# Antibody Fv design against a bacterial YdeI/OmpD-associated family protein

Target sequence: MPGNVKAALAKRELMETFRARPDYQQNDYLKWIALAVGPAAKDKRLQQMLEELETGGLFKGEPWTPPTPVTRATSKP

Starting Fv, numbered sequentially along each chain: VH: QVQLVESGGVVVQPGGSLRLSCAASGFTFGNYAMHWVRQAPGKGLEWVSLIRPGVGKAHYSDSVKGRFTISRDNSKNSLYLQMNSLRTEDTALYYCAKLEMRRFPKEPDEAWGQGTLVTVSS VL: QSVLTQPPSASGTPGQRVTISCSGSSANIGSSAVNWYQHLPGTAPKLLIYSNDKRPSGVPDRFSGSKSGTSASLAISGLQSEDEADYYCAATDTSRRVVFGGGTKLTVL

Predicted complex (target, then binder):
């Protein structure tokens, strides 16, 4: 995880929220930010990720629903 | 269809307490930030509070911070606002809302309830 | 003393174009998306514009939004009598709070 991305997540207290996303989303967000050409484009993608984590319901602009919690049926109700 | 239905608005004396509820349906409630917004008689819209998805970090307007507590029960698809130390200026219609405040949504994901009236009167 | 400043009233005649301004700061409009709401008495607020300039499905294209720096504008072209309502701008601040404008009462003459 790049240091500026880690710092942004920590500043907004979103690190736990980021880590609660599926592994493919965590990896894809980081790759997507890194592949943006130039600092302004990288910052735009970073801000989009932060807003999607804050509000919920989206992944890179697309509707997203958490997986069914069947594997977590033993968790406290 | 997405629905938000508020309840619990009543007449209460200054210094009193009241808990508002919002029942949500038609979407995965726990996956979204949720808001309370109010409108006092003859005044504009005022944002009150939000609670984040999942574990529910909260943010408050300065006018209510320390007196109001937003909470959620994701298993019951319910949002709450505990209001303590009520003042006459808290008299308002209180809306439960799912707000679309992001810069880059593909489609807006927004919904409002019809509101519940709180009257704080001596 | 709303954080976002709107004119308290606006008016026009049917068919005219009316604009409603919303003035904020780098801590809100300058760093976030601006929404506009139409609010009719006795109903919930209706999202009119999101993400500065985008219309939800079902909002007529005579409504348009724009943002420049720390200010935003709602434009209504082809004004109609049913456009008589209260209009609010909204944004998020750097402390993650939502801020609304004070509202503009639009009268269609």
């Amino acid at each position: 995880m790049p240091g500026n991305v880690k710092a942004a997540l920590a500043k907004r207290e979103l690190m736990e929220t980021f880590r609660a996303r599926p592994d493919y989303q965590q990896n894809d967000y980081l790759k997507w930010i890194a592949l943006a050409v130039g600092p302004a484009a990288k910052d735009k993608r970073l801000q989009q990720m932060l807003e999607e984590l804050e509000t919920g319901g989206l992944f890179k602009g697309e509707p997203w629903t958490p997986p069914t919690p069947v594997t977590r049926a033993t968790s406290k109700p | 269809q997405v629905q938000l239905v508020e309840s619990g608005g009543v007449v209460v004396q200054p210094g009193g307490s009241l808990r508002l509820s919002c029942a949500a349906s038609g979407f995965t409630f726990g996956n979204y930030a949720m808001h309370w917004v109010r409108q006092a008689p003859g005044k504009g819209l005022e944002w009150v509070s939000l609670i984040r998805p999942g574990v529910g970090k909260a943010h408050y307007s300065d006018s209510v911070k320390g007196r109001f507590t937003i909470s959620r029960d994701n298993s019951k698809n319910s949002l709450y606002l505990q209001m303590n130390s009520l003042r006459t200026e808290d008299t308002a219609l209180y809306y439960c809302a799912k707000l679309e405040m992001r810069r880059f949504p593909k489609e807006p994901d927004e919904a409002w309830g019809q509101g519940t009236l709180v009257t704080v009167s001596s | 003393q709303s954080v976002l400043t709107q004119p308290p009233s606006a008016s026009g005649t049917p068919g005219q174009r009316v604009t409603i301004s919303c003035s904020g700061s780098s801590a809100n409009i300058g760093s976030s998306a601006v929404n506009w709401y139409q609010h009719l008495p006795g109903t919930a607020p209706k999202l009119l514009i999101y993400s500065n300039d985008k219309r939800p499905s079902g909002v007529p294209d005579r409504f348009s939004g724009s943002k420049s720096g720390t200010s935003a504008s709602l434009a209504i072209s082809g004004l109609q009598s049913e456009d008589e309502a209260d209009y609010y701008c909204a944004a998020t601040d750097t402390s993650r709070r939502v801020v609304f404008g004070g509202g503009t009462k639009l009268t269609v003459l």

All structures and effects on binding described here came from computation, not experiment.

## CDR-H3 and CDR-H1

The first candidate carried heavy-chain Arg102Asn. The arginine had lain against target Glu51, Glu52, Thr55 and Leu58 and hydrogen-bonded to the Gly56 backbone. With this mutation, binding was expected to increase relative to the starting design, and the candidate became the incumbent. Asn102 hydrogen-bonded to target Thr55 and the Glu52 backbone, while heavy-chain Lys106 gained a backbone hydrogen bond with target Gly61. A compact amide apparently suited this helix end better than a long cation, despite the nearby glutamates.

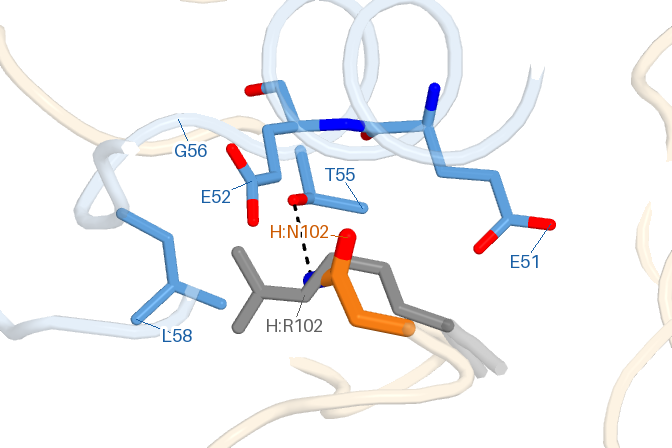
Heavy-chain Arg102Asn beside target Glu51, Glu52, Thr55, Gly56 and Leu58, with the old side chain gray, the new one orange and target residues blue. The close-ups each come from a single predicted structure, whose polar contacts are dashed; a bond that most other predictions lack is treated as absent in the text.

Heavy-chain Asn31Asp and Tyr32Leu came together. Asn31 had hydrogen-bonded to the backbones of target Gly57 and Trp64 and touched Trp64 and Pro66; Tyr32 had covered Gly56 and Gly57. The predicted effect on affinity was detrimental. The pose shifted, Asp31 lost Trp64, and Leu32 only grazed the target. Aspartate lacks the amide's hydrogen-bond donor and leucine lacks a flat ring, so either could have been responsible.

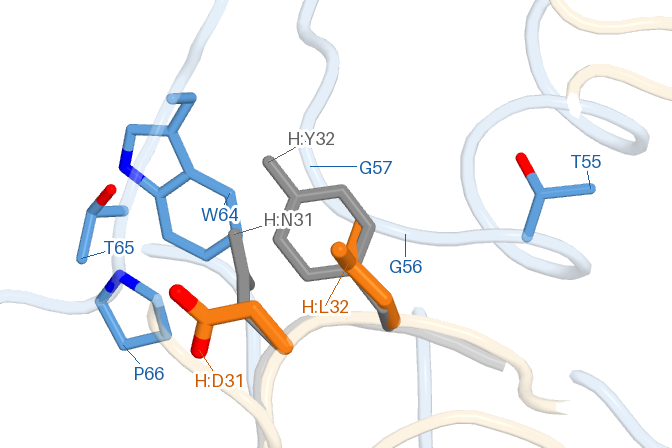
Heavy-chain Asn31Asp and Tyr32Leu with target Thr55 to Gly57 and Trp64 to Pro66.

## CDR-H2 and CDR-H1

Heavy-chain Val55Tyr replaced a CDR-H2 residue that had no consistent target contact. The model rated it a probable wash, and the incumbent stayed. Tyrosine found no lasting partner either, which probably explained why its bulk made little difference.

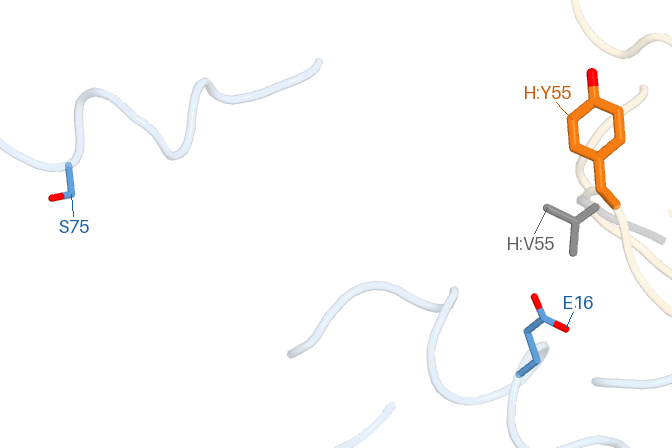
Heavy-chain Val55Tyr with target Glu16 and Ser75.

Heavy-chain Arg52Ser shortened a residue that had hydrogen-bonded to the backbones of target Arg12 and Glu13, rested on Leu14 and Glu54, and formed a salt bridge with Glu54. Binding was expected to fall sharply relative to the incumbent. The complex could not be modelled with confidence. Serine presumably lacked the reach and charge with which arginine engaged both segments of the target at once.

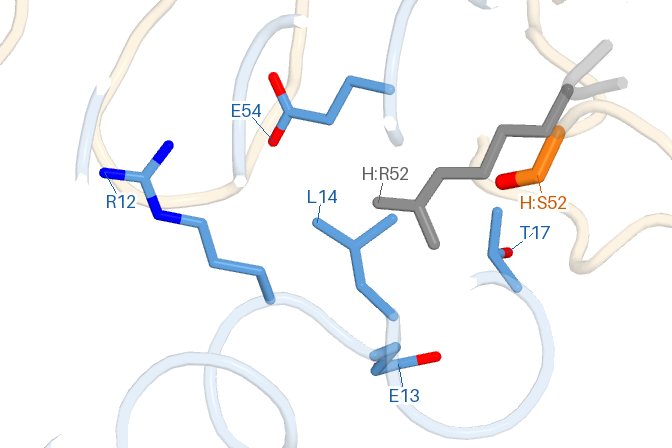
Heavy-chain Arg52Ser with target Arg12, Glu13, Leu14, Thr17 and Glu54.

Next, heavy-chain Tyr32Asp removed the ring lying over target Gly56 and Gly57. The computed effect on affinity was severely detrimental, and no reliable pose emerged. Glycines leave their backbone exposed, offering a flat surface to a ring but no compensating charge to a carboxylate, which was the likely difficulty.

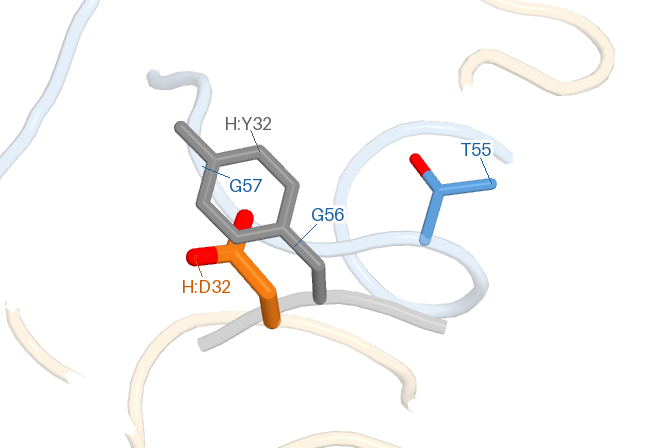
Heavy-chain Tyr32Asp with target Thr55, Gly56 and Gly57.

## CDR-H3 at the end of the target helix

Heavy-chain Asn102Thr altered the residue that touched target Glu51, Thr55 and Leu58 and hydrogen-bonded to Thr55 and the Glu52 backbone. It was modelled as a probable impairment. Threonine merely brushed Glu51, and the bond between heavy-chain Lys106 and target Gly61 disappeared. Being small and polar was apparently not enough: the branched hydroxyl side chain did not reach the amide's partners.

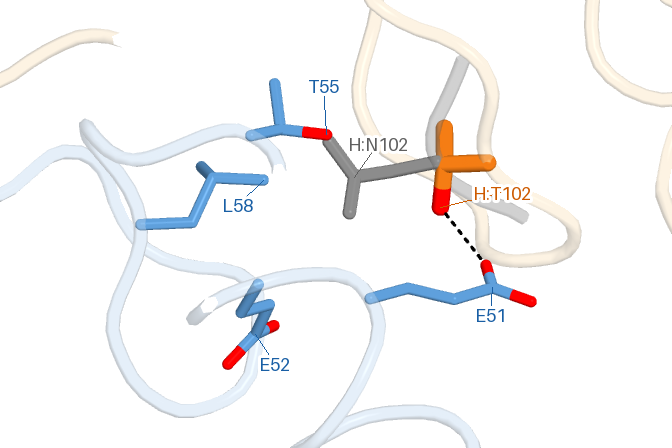
Heavy-chain Asn102Thr with target Glu51, Glu52, Thr55 and Leu58.

Heavy-chain Asn102Asp exchanged the same amide, again starting from its contacts around target Glu52 and Thr55. Binding was expected to decrease, so Asn102 stayed. The pose moved, leaving aspartate in only faint contact with target Glu51. Although shaped like asparagine, it could not donate a side-chain hydrogen bond to a backbone carbonyl, and the target's glutamates probably repelled it.

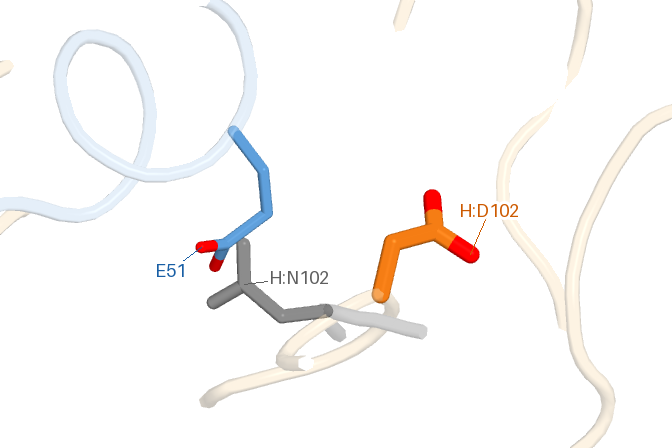
Heavy-chain Asn102Asp near target Glu51, with the old binder laid onto the new pose.

## CDR-H2 and CDR-L3 near target Arg12 and Glu13

One candidate combined heavy-chain Lys57Asp with light-chain Arg96Trp. Lys57 had formed a salt bridge with target Glu13, and Arg96 had leaned on target Arg12 and Glu54. The predicted effect on affinity was strongly detrimental. No trustworthy binding arrangement was found. Aspartate would have faced a like charge at Glu13, and tryptophan replaced a cation near Glu54 with rigid bulk, but their contributions could not be separated.

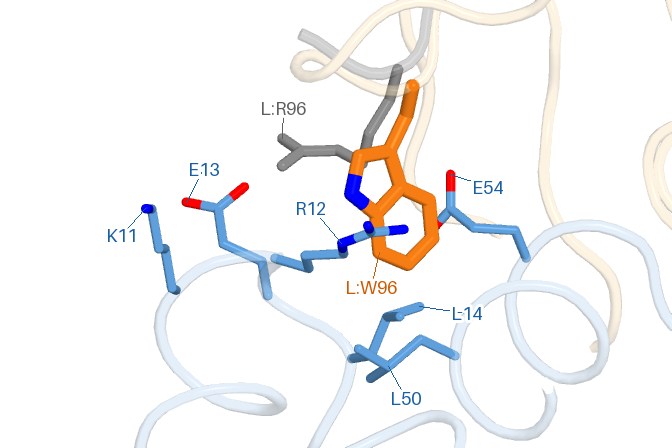
Light-chain Arg96Trp near target Arg12, Glu13, Leu14 and Glu54, with the variant laid onto the earlier design's pose.

## The aromatic positions of CDR-H3 and CDR-H1

Heavy-chain Phe104Leu took away a ring that had rested on target Lys44 and Gln48. The prediction was a probable wash, and the mutation was not kept. Leucine scarcely reached Gln48, while heavy-chain Arg103 took over contacts with target Thr55 and Leu58 from Asn102. Either the ring contributed little or this rearrangement made up for it.

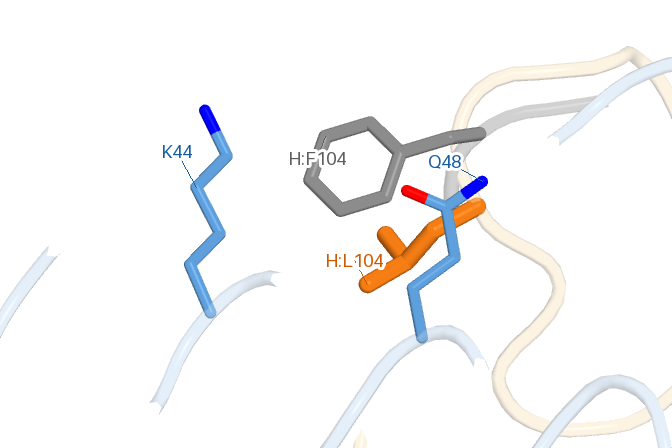
Heavy-chain Phe104Leu with target Lys44 and Gln48.

Heavy-chain Tyr32Trp enlarged the ring covering target Gly56 and Gly57. Binding was expected to increase, and this candidate became the incumbent. Tryptophan kept both glycines and extended to target Thr55 and Leu58. Its broader face probably covered more of the turn, consistent with the setback seen for aspartate here.

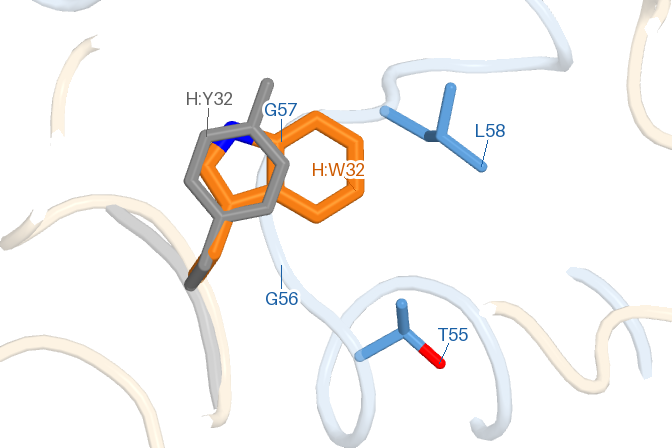
Heavy-chain Tyr32Trp with target Thr55, Gly56, Gly57 and Leu58.

Heavy-chain Trp32Glu then replaced the indole spanning target Thr55 to Leu58. The computed effect on affinity was heavily detrimental, and Trp32 was retained. The model could not place the Fv with confidence. Glutamate's extra length did not overcome the problem seen with aspartate, suggesting that this surface favored an uncharged, flat partner.

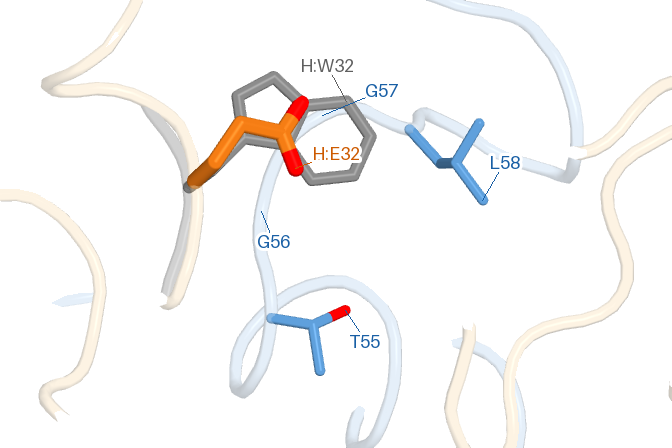
Heavy-chain Trp32Glu with target Thr55, Gly56, Gly57 and Leu58.

## CDR-H2 and neighboring loops

Heavy-chain Arg52Val was paired with Pro53Phe. Arg52 had linked the target's Arg12 to Leu14 segment with Glu54, whereas Pro53 had only skimmed target Leu53 to Gly56. The pair was modelled as a probable major impairment. Valine made only glancing contacts, while phenylalanine settled against target Thr17, Ala20 and Arg21. That new packing apparently could not replace the arginine's polar bonds. This agreed with Arg52Ser, although losing the proline may also have hurt.

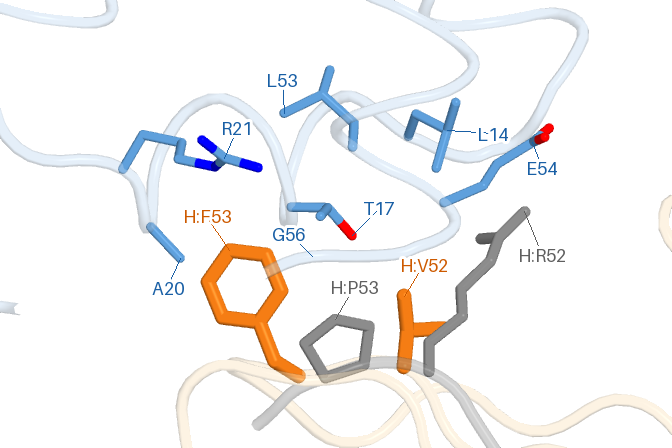
Heavy-chain Arg52Val and Pro53Phe with target Leu14, Thr17, Ala20, Arg21, Leu53 and Glu54.

Heavy-chain Ile51Gln and Phe104Tyr followed. Ile51 had no persistent target contact, and Phe104 lay on target Lys44 and Gln48. Binding was expected to increase, and both mutations entered the incumbent. Gln51 stayed off the target, and Tyr104 kept the same partners. Heavy-chain Met101 now touched target Thr55, and Asn102 traded its hydrogen bond with Thr55 for one with the Gly56 backbone. A subtle repositioning of the loops may have helped, but neither mutation could be credited alone.

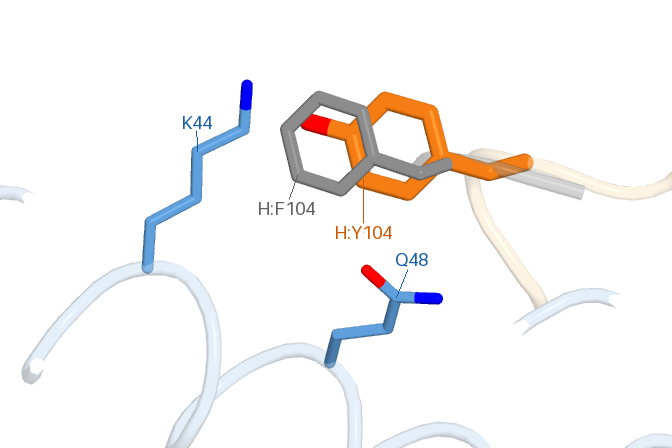
Heavy-chain Phe104Tyr with target Lys44 and Gln48.

Heavy-chain Trp32Tyr came with Val55Ala. Trp32 had covered target Thr55, Gly56 and Gly57, while Val55 had no stable contact. The predicted effect on affinity was detrimental, and both were discarded. Tyr32 reached only the glycines, Ala55 stayed clear of the target, and the recently gained contacts of heavy-chain Met101 and Asn102 with target Thr55 and Gly56 were lost. The smaller ring was the likelier cause, given the earlier gain from Tyr32Trp alone, though alanine was not tested separately.

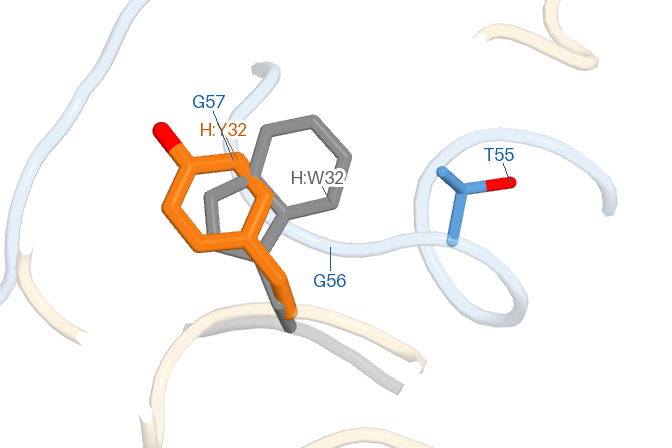
Heavy-chain Trp32Tyr with target Thr55, Gly56 and Gly57.

## CDR-L3

Light-chain Val98Pro changed a residue with no regular target contact. It was computed to be a probable impairment and was not kept. Proline made no steady contact either, yet heavy-chain Met101 lost target Thr55 and Asn102 lost target Glu52. Direct contacts at the mutated site did not explain the result; a constrained CDR-L3 backbone may have disturbed the adjacent CDR-H3.

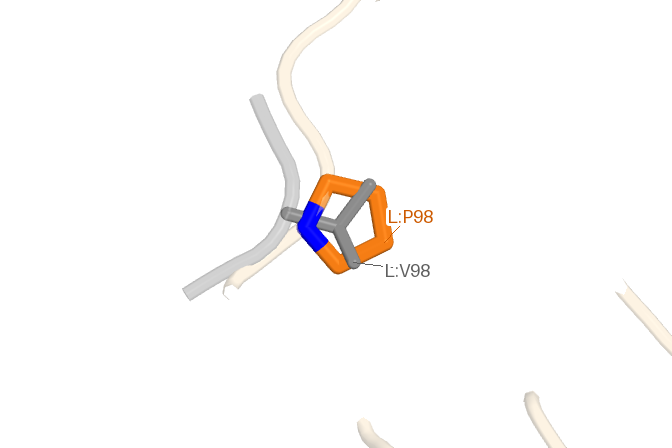
Light-chain Val98Pro, with no target residue close enough to be drawn.

## What the target favored

The best design overall carried heavy-chain Tyr32Trp, Ile51Gln, Arg102Asn and Phe104Tyr, with the light chain unchanged. It was predicted to bind far better than the starting Fv, and its modelled interface was of moderate confidence.

Final sequence: VH: QVQLVESGGVVVQPGGSLRLSCAASGFTFGNWAMHWVRQAPGKGLEWVSLQRPGVGKAHYSDSVKGRFTISRDNSKNSLYLQMNSLRTEDTALYYCAKLEMNRYPKEPDEAWGQGTLVTVSS VL: QSVLTQPPSASGTPGQRVTISCSGSSANIGSSAVNWYQHLPGTAPKLLIYSNDKRPSGVPDRFSGSKSGTSASLAISGLQSEDEADYYCAATDTSRRVVFGGGTKLTVL

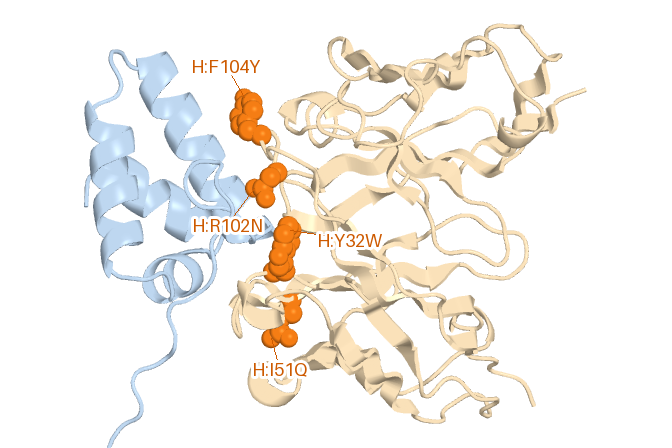
The whole final complex, with the target pale blue, the binder pale orange and side chains that differ from the start as orange spheres.

The predictions favored an interface centered on target Glu51 to Leu58, where a helix ends in a glycine turn. They preferred a broad aromatic at heavy-chain position 32 to cover the turn, with tryptophan the best tried, and asparagine's neutral amide at heavy-chain 102 to bond with the exposed backbone. Heavy-chain Asn31 and Ala33 added backbone hydrogen bonds to target Gly57 and Thr55.

Around this center, the models favored long cations. Heavy-chain Arg52, reaching target Glu54 and the Arg12 and Glu13 backbones, had the clearest support. Heavy-chain Lys57 and light-chain Arg96 paired with target Glu13 and Glu54 but were only tested together. Heavy-chain Arg103 and Lys106 paired with target Glu51 and Glu62 and were never varied. Heavy-chain positions 55 and 104 appeared more tolerant.

The predictions argued against acidic residues at heavy-chain 32 or 102, threonine at 102, short replacements for heavy-chain Arg52, and proline at light-chain 98, even though that position lay off the target.